# Shaping a minibinder against an Arc family DNA-binding protein

The target is an Arc family DNA-binding protein: MSRKGYPSDKQDQFMLRLPDGMRDRIKVAAERNNRSMNAEIVASLEEKYPAPTPEEEHFYEVARWSDRIASASSEEEVRSLAKEANEWLSGPGASNYRIFLFKPSGSSKWLPSIVPKDAIREDGMPLAFSYPTPRPRD

The starting minibinder: MSEEVKEIAKKIKDVVPEELKDVVEKILNSDEDPIEVVEDKGDKVIRVKNNPKLVVVIELLLVAAPHGIDKGLLKLYLRILKKRGYI

This is the structural model for those sequences.
């Protein structure tokens, strides 16, 4: 069985010069938190520069579909990409999000919007605004 | 507008740039929907006045309603809109 290199098998290293007194302040904080100075520094950096959560990474994946649609050069491409995106989101992507298209008046560009699927009515329109809804017929 | 949509609009007001807060307030105080549903080539579509600030606010409301999106995800969406040049 061959093992491929994983990014997590390696740690980046660089030299960091600290102002006078900062090493001692970090050491005190690390002792208070029951961890090494390295772990204290990494935790502080993680707080300032957090990795995306799985939810955030998924949202960025949906946003890449939206960016492709926003960059499309024709209405045919916009509609085709939106259809492809929503097929992926509802199936393999297993997403709670959908792409909804709208158009500013007088603009030549369709704008893709990322909306929760629960915000979409049966007729495909968003719940966010009052629209006439079909009433049951007797 | 439903009370749930108004509540989400208030949350959006908290996270948008100052220049968009007046637009959000106008929507909150209006009885009229800021959008129009029309048919285009057999599809129902939403049309919005071609006002950049209004377009941004409408898009945020579409993202947030009816259940809302947390402030963290709203900030991510605002970053996307900024990257696209809308704000």
């Amino acid at each position: 069985m061959s093992r491929k290199g994983y990014p997590s098998d390696k740690q980046d290293q660089f030299m960091l010069r600290l102002p006078d007194g900062m090493r001692d302040r970090i050491k005190v904080a690390a002792e208070r938190n029951n961890r090494s100075m390295n772990a204290e520094i990494v935790a502080s950096l993680e707080e300032k520069y957090p990795a995306p959560t799985p939810e955030e990474e998924h949202f960025y994946e949906v946003a890449r579909w939206s960016d492709r649609i926003a960059s499309a050069s024709s209405e045919e491409e916009v509609r085709s990409l939106a259809k492809e995106a929503n097929e992926w989101l509802s199936g393999p992507g297993a997403s709670n999000y959908r792409i909804f298209l709208f158009k500013p008046s007088g603009s030549s560009k369709w704008l893709p919007s990322i909306v929760p699927k629960d915000a979409i009515r049966e007729d495909g329109m968003p719940l966010a605004f009052s629209y006439p809804t079909p009433r049951p017929r007797d | 507008m439903s009370e749930e949509v108004k509540e989400i609009a208030k949350k959006i007001k908290d996270v948008v740039p100052e220049e968009l807060k007046d637009v959000v307030e106008k929507i909150l105080n209006s009885d009229e929907d800021p959008i129009e549903v029309v048919e285009d080539k057999g599809d129902k579509v939403i049309r919005v006045k071609n006002n950049p600030k209004l377009v941004v606010v409408i898009e945020l409301l579409l993202v947030a309603a009816p259940h809302g999106i947390d402030k963290g995800l709203l900030k991510l969406y605002l970053r996307i809109l900024k990257k696209r040049g809308y704000i």

All structures and binding effects here are computed, not measured.

## The aromatic patch

What do the binder mutations I35V and R47K do? Loop residue I35 rests on target F129, while R47, on strand 2, grazes target K103 and S105.

Prediction: Computed binding goes up sharply, and this mutant becomes the working design. V35 still meets F129, K47 brushes K103, and binder K44 gains contact with target F100. These modest shifts don't explain so large a gain.

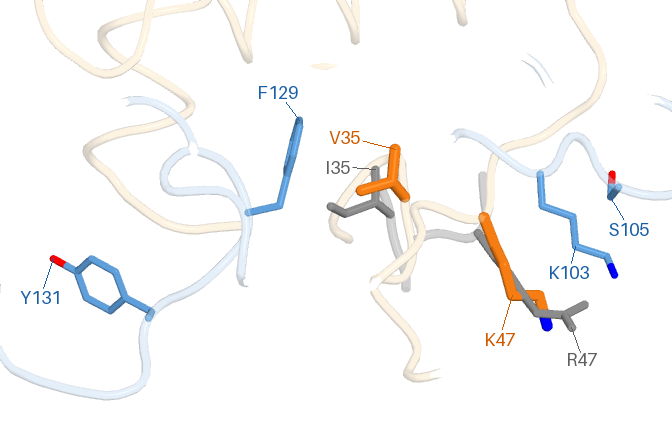
I35V and R47K beside target K103, S105, F129 and Y131, with old side chains gray, new ones orange and target residues blue. The close-ups each come from a single predicted structure, whose polar contacts are dashed; the description keeps to bonds found in a majority of the models.

How about L62R with Y77K? L62, on helix 3, lies against target F102, V115 and F129. Y77, on helix 4, touches target F59 and I114 and hydrogen-bonds to the latter's backbone.

Prediction: The mutant is predicted to bind worse, so the working design stands. R62 trades F102 for target P126, and K77 keeps only the hydrogen bond. Both put charge on greasy surfaces, a likely cost.

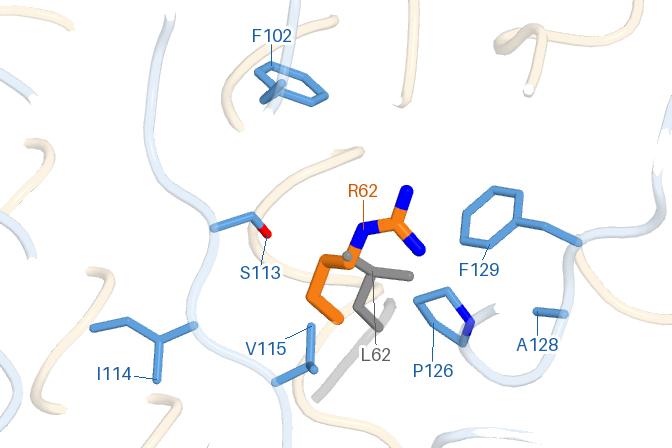
L62R among target F102, V115, P126 and F129.

## Loops and charged contacts

What happens with K41Q and P66M, both in binder loops? K41 forms a salt bridge with target E75 and leans on target R79. P66 nestles against target D118, A119 and L127.

Prediction: Predicted affinity falls steeply, and both are dropped. No reliable complex emerges, so lost charge pairing and lost proline rigidity are only possible causes.

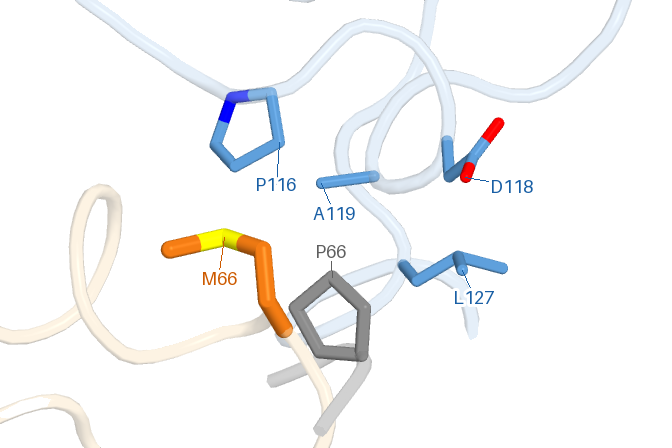
P66M near target D118, A119 and L127.

How do V55E and K75V fare? V55, on helix 3, touches target F102, while K75, on helix 4, has no consistent partner.

Prediction: The pair is computed to be strongly unfavorable and is discarded. The binder's placement is uncertain, though burying a carboxylate beside phenylalanine is plausibly expensive.

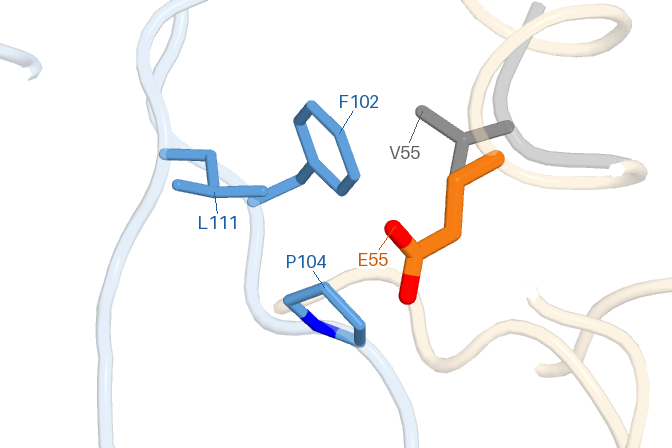
V55E with target F102, P104 and L111.

What if K41E and R84E reverse two binder charges? K41 pairs with target E75. R84, on helix 4, pairs with target D67 and hydrogen-bonds to target S66 and the A63 backbone.

Prediction: Computed binding goes far down, and neither is kept. E41 finds a salt bridge with target R79, but binder D43 loses its own, and E84 faces the negative D67. Repulsion and competition between acids may both contribute.

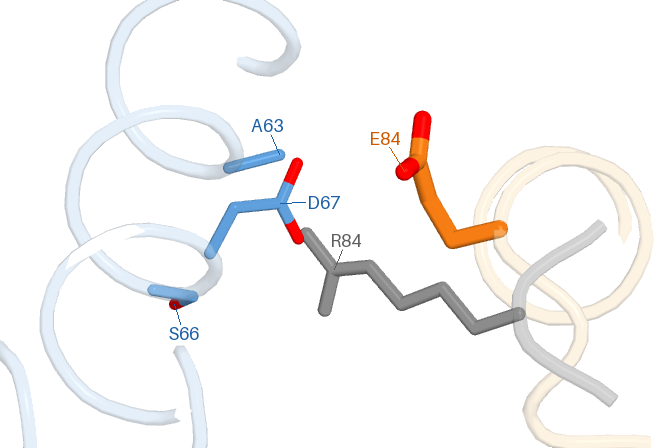
R84E next to target A63, S66 and D67.

What comes of putting aromatics in the loops with P34W and N50F? P34 skims target F129, while N50 rests on target P104 and makes a backbone hydrogen bond with target S105.

Prediction: This mutant is predicted to bind much worse and is set aside. With no trustworthy pose, there are no contacts to explain why.

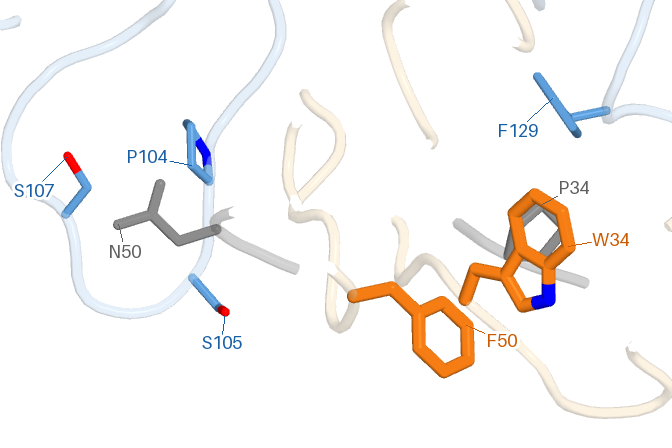
N50F and P34W laid onto the working design's pose, near target P104, S105 and F129.

And K44L with Y86V? K44, on strand 2, lies along target F100, G124 and M125. Y86, in the terminal loop, touches target L111.

Prediction: Predicted affinity falls, leaving the working design unchanged. L44 keeps the same neighbours, but V86 has no stable contact, and binder E59 loses its hydrogen bond to target S113. Valine may be too short to reach L111.

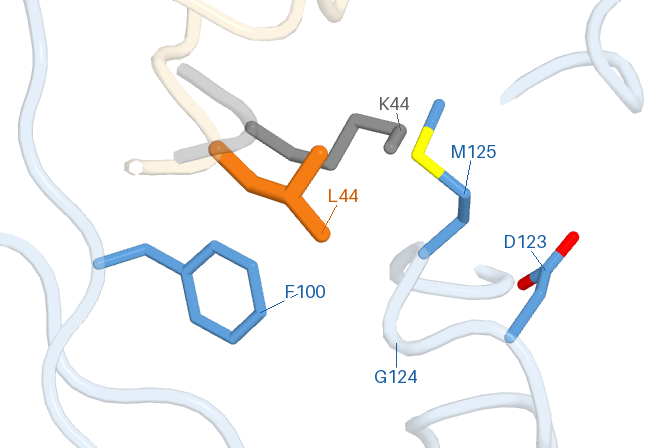
K44L against target F100, G124 and M125.

## Helix 3 and its surroundings

What if L62R is paired with K47R, which restores the starting arginine? K47 only brushes target K103, whereas L62 sits among target F102, V115 and F129.

Prediction: The combination is computed to be very unfavorable and is dropped. R47 reaches target S105, and R62 hydrogen-bonds to target S113 but again leaves F102. A polar bond probably cannot repay the lost hydrophobic packing, although neither mutation is tested alone.

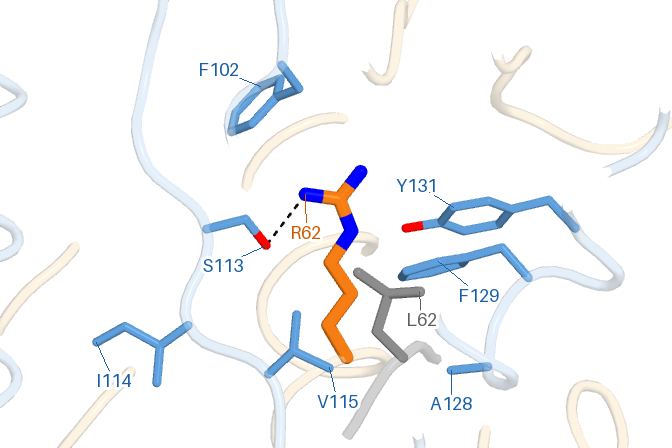
L62R with target F102, S113, V115 and F129.

What does added bulk from V37F and P66W do? V37, on strand 1, contacts target M125 and P126, and P66 meets target D118, A119 and L127.

Prediction: Computed binding goes down sharply, so neither carries forward. F37 keeps valine's partners. W66 swaps L127 for target P116, and neighbouring binder A65 loses target L127 and A128, suggesting that the large ring displaces the end of helix 3.

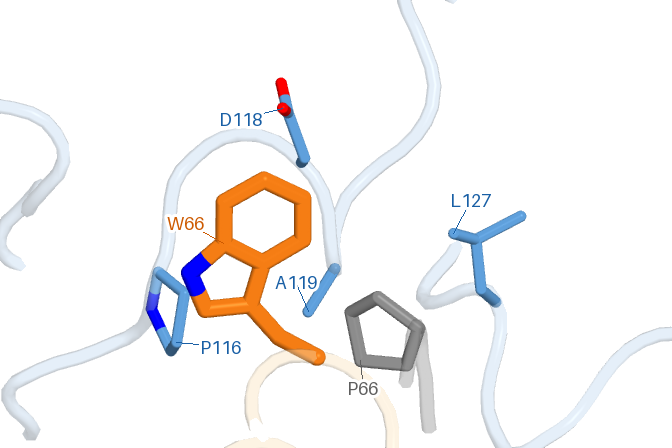
P66W beside target P116, D118, A119 and L127.

How does the design respond to V5I and R84H? V5, on helix 1, touches target A128 and F129, while R84 bonds to target A63, S66 and D67.

Prediction: Predicted affinity falls a long way, and the mutant is discarded. I5 retains only A128. H84 touches target A70 and hydrogen-bonds to D67, whose salt bridge passes to binder K83. Shorter and mostly neutral, histidine may be a poor substitute in arginine's network.

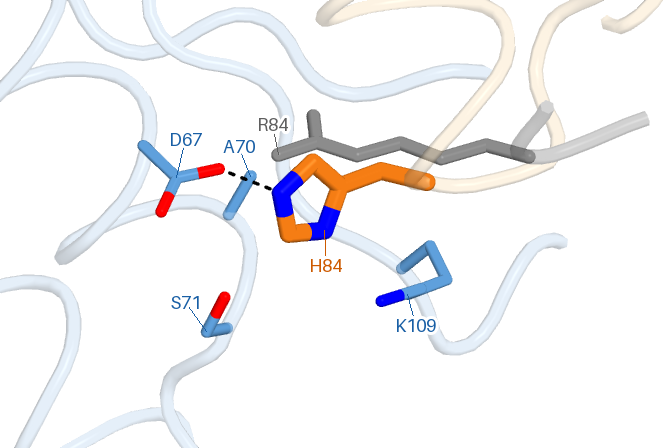
R84H near target D67 and A70, with the old binder laid onto the new pose.

What about introducing charges with P66K and Y86D? The proline sits against target D118, A119 and L127, and the tyrosine against target L111.

Prediction: The mutant is predicted to bind far worse and is not kept. No dependable pose results. Both mutations replace packing rings with charged groups, which may suit these partly nonpolar sites poorly.

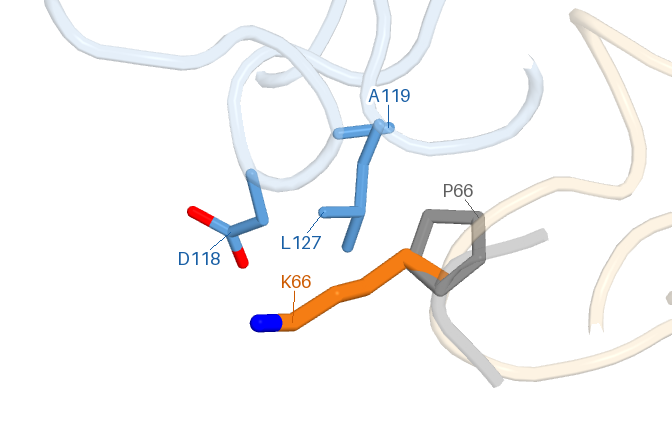
P66K by target D118, A119 and L127.

Where do two tyrosines, L62Y and R79Y, lead? L62 contacts target F102, V115 and F129. The binder's R79, on helix 4, hydrogen-bonds to target Y60.

Prediction: Together they are computed to be highly unfavorable, and both are dropped. Y62 keeps leucine's partners and adds target P126, but Y79 loses Y60, and binder H67 loses its hydrogen bond to target D118. Crowding at position 62 or the missing bonds could be responsible.

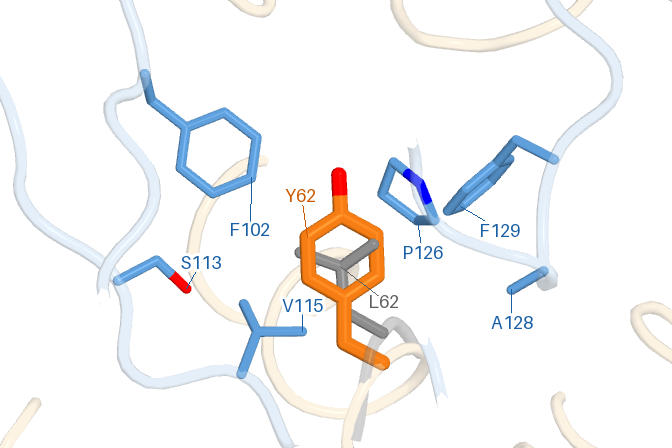
L62Y amid target F102, V115, P126 and F129.

## The helical face and flanking loops

What follows from K41W and V63Y? K41 pairs with target E75 and touches target R79. V63, on helix 3, meets target P116.

Prediction: Computed binding goes down steeply, and the working design stays. W41 lies across target E75, E76 and R79 without a salt bridge, while Y63 contacts target Y97 instead of P116. The new ring contacts apparently do not make up for those given up.

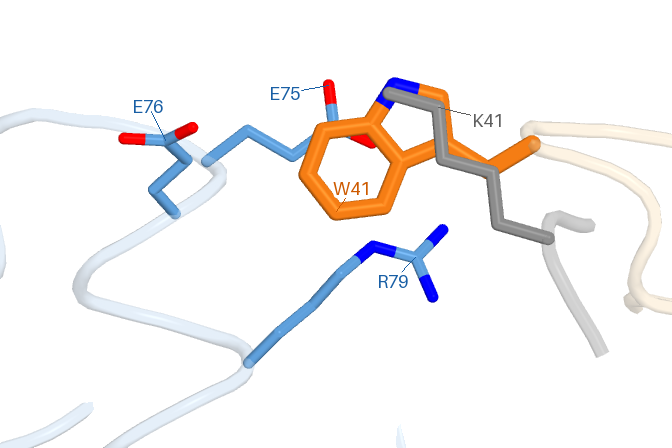
K41W alongside target E75, E76 and R79.

How do the binder mutations V35L and R79L play out? V35 rests on target F129, and R79 hydrogen-bonds to target Y60.

Prediction: Predicted affinity falls heavily, so neither is retained. The binder cannot be placed with confidence. Leucine's side chain cannot hydrogen-bond to Y60, and its shape may fit position 35 less well than valine's.

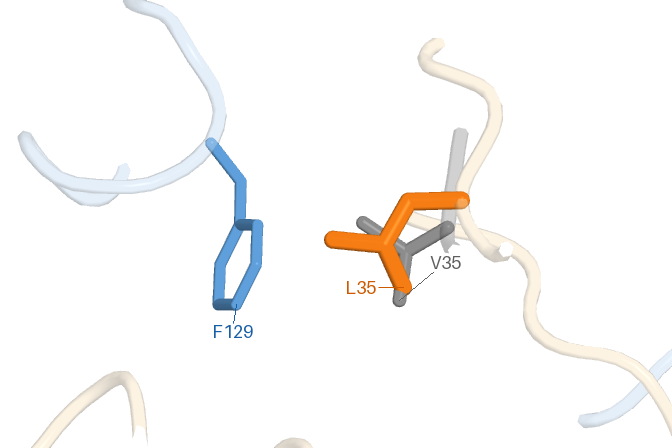
V35L next to target F129.

What happens when K49G and E59G remove two side chains? Loop residue K49 grazes target S105. E59, on helix 3, touches and hydrogen-bonds to target S113.

Prediction: This pair is predicted to bind much worse and is set aside. No convincing complex forms in the model. Glycine removes the side-chain bond to S113 and may also loosen the helix and loop.

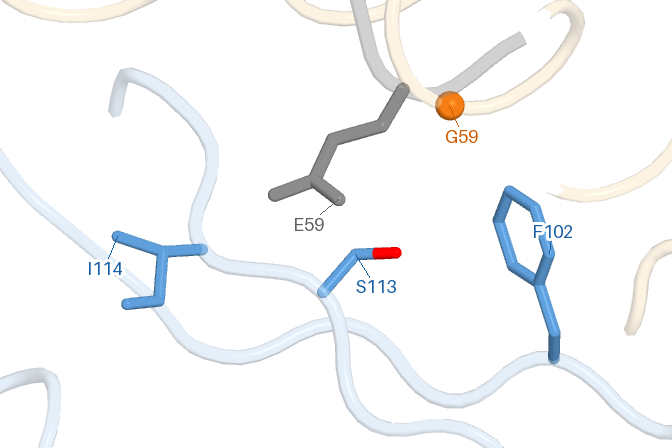
E59G near target F102, S113 and I114.

What is the effect of V55I with L73M? V55 touches target F102, while L73, on helix 4, only skims target Y97.

Prediction: Predicted affinity rises, and both mutations join the working design. I55 now lies against target P104 and L111, and M73 reaches target F59. Slightly longer nonpolar side chains probably fill these sites better, though their contributions cannot be separated.

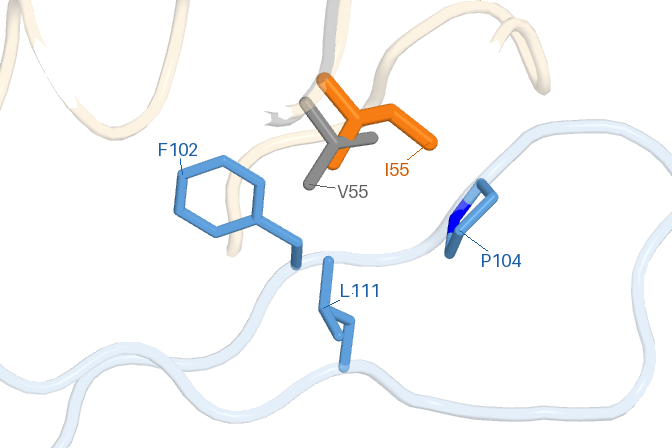
V55I with target F102, P104 and L111.

## The whole interface

The best design carries I35V, R47K, V55I and L73M. Its modelled interface is confident, and it is predicted to bind far better than the start.

Its sequence: MSEEVKEIAKKIKDVVPEELKDVVEKILNSDEDPVEVVEDKGDKVIKVKNNPKLIVVIELLLVAAPHGIDKGMLKLYLRILKKRGYI

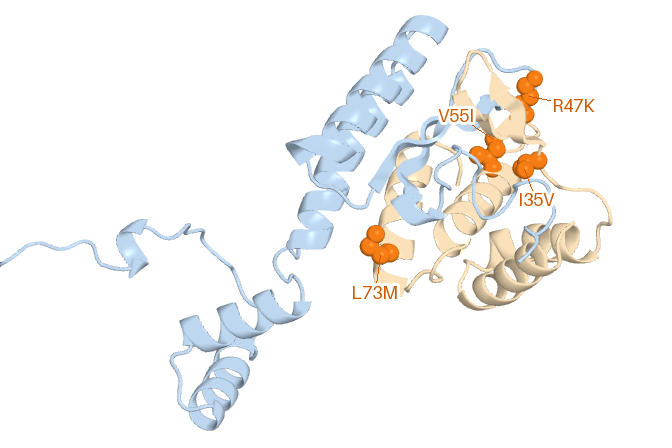
The final complex, with the target pale blue, the binder pale orange and side chains that differ from the start as orange spheres.

What does this target want? Since mutations come in pairs, preferences at single positions are inferences. The predictions favor medium-sized nonpolar side chains on the target's hydrophobic patches: binder V35 on target F129, L62 on F102 and V115, I55 on P104 and L111, and M73 on F59. Binder tyrosines Y77 and Y86 add packing on target I114 and L111, and binder I46 and V48 pair their backbones with the target strand around K103.

Around that core, the predictions favor a compact proline at binder position 66 and matched polar partners: binder K41 with target E75, R84 with D67, E59 with S113, and R79 with Y60. They disfavor removing or reversing those charges, placing charge on the hydrophobic patches, and introducing bulky aromatics into the contact loops or helix 3.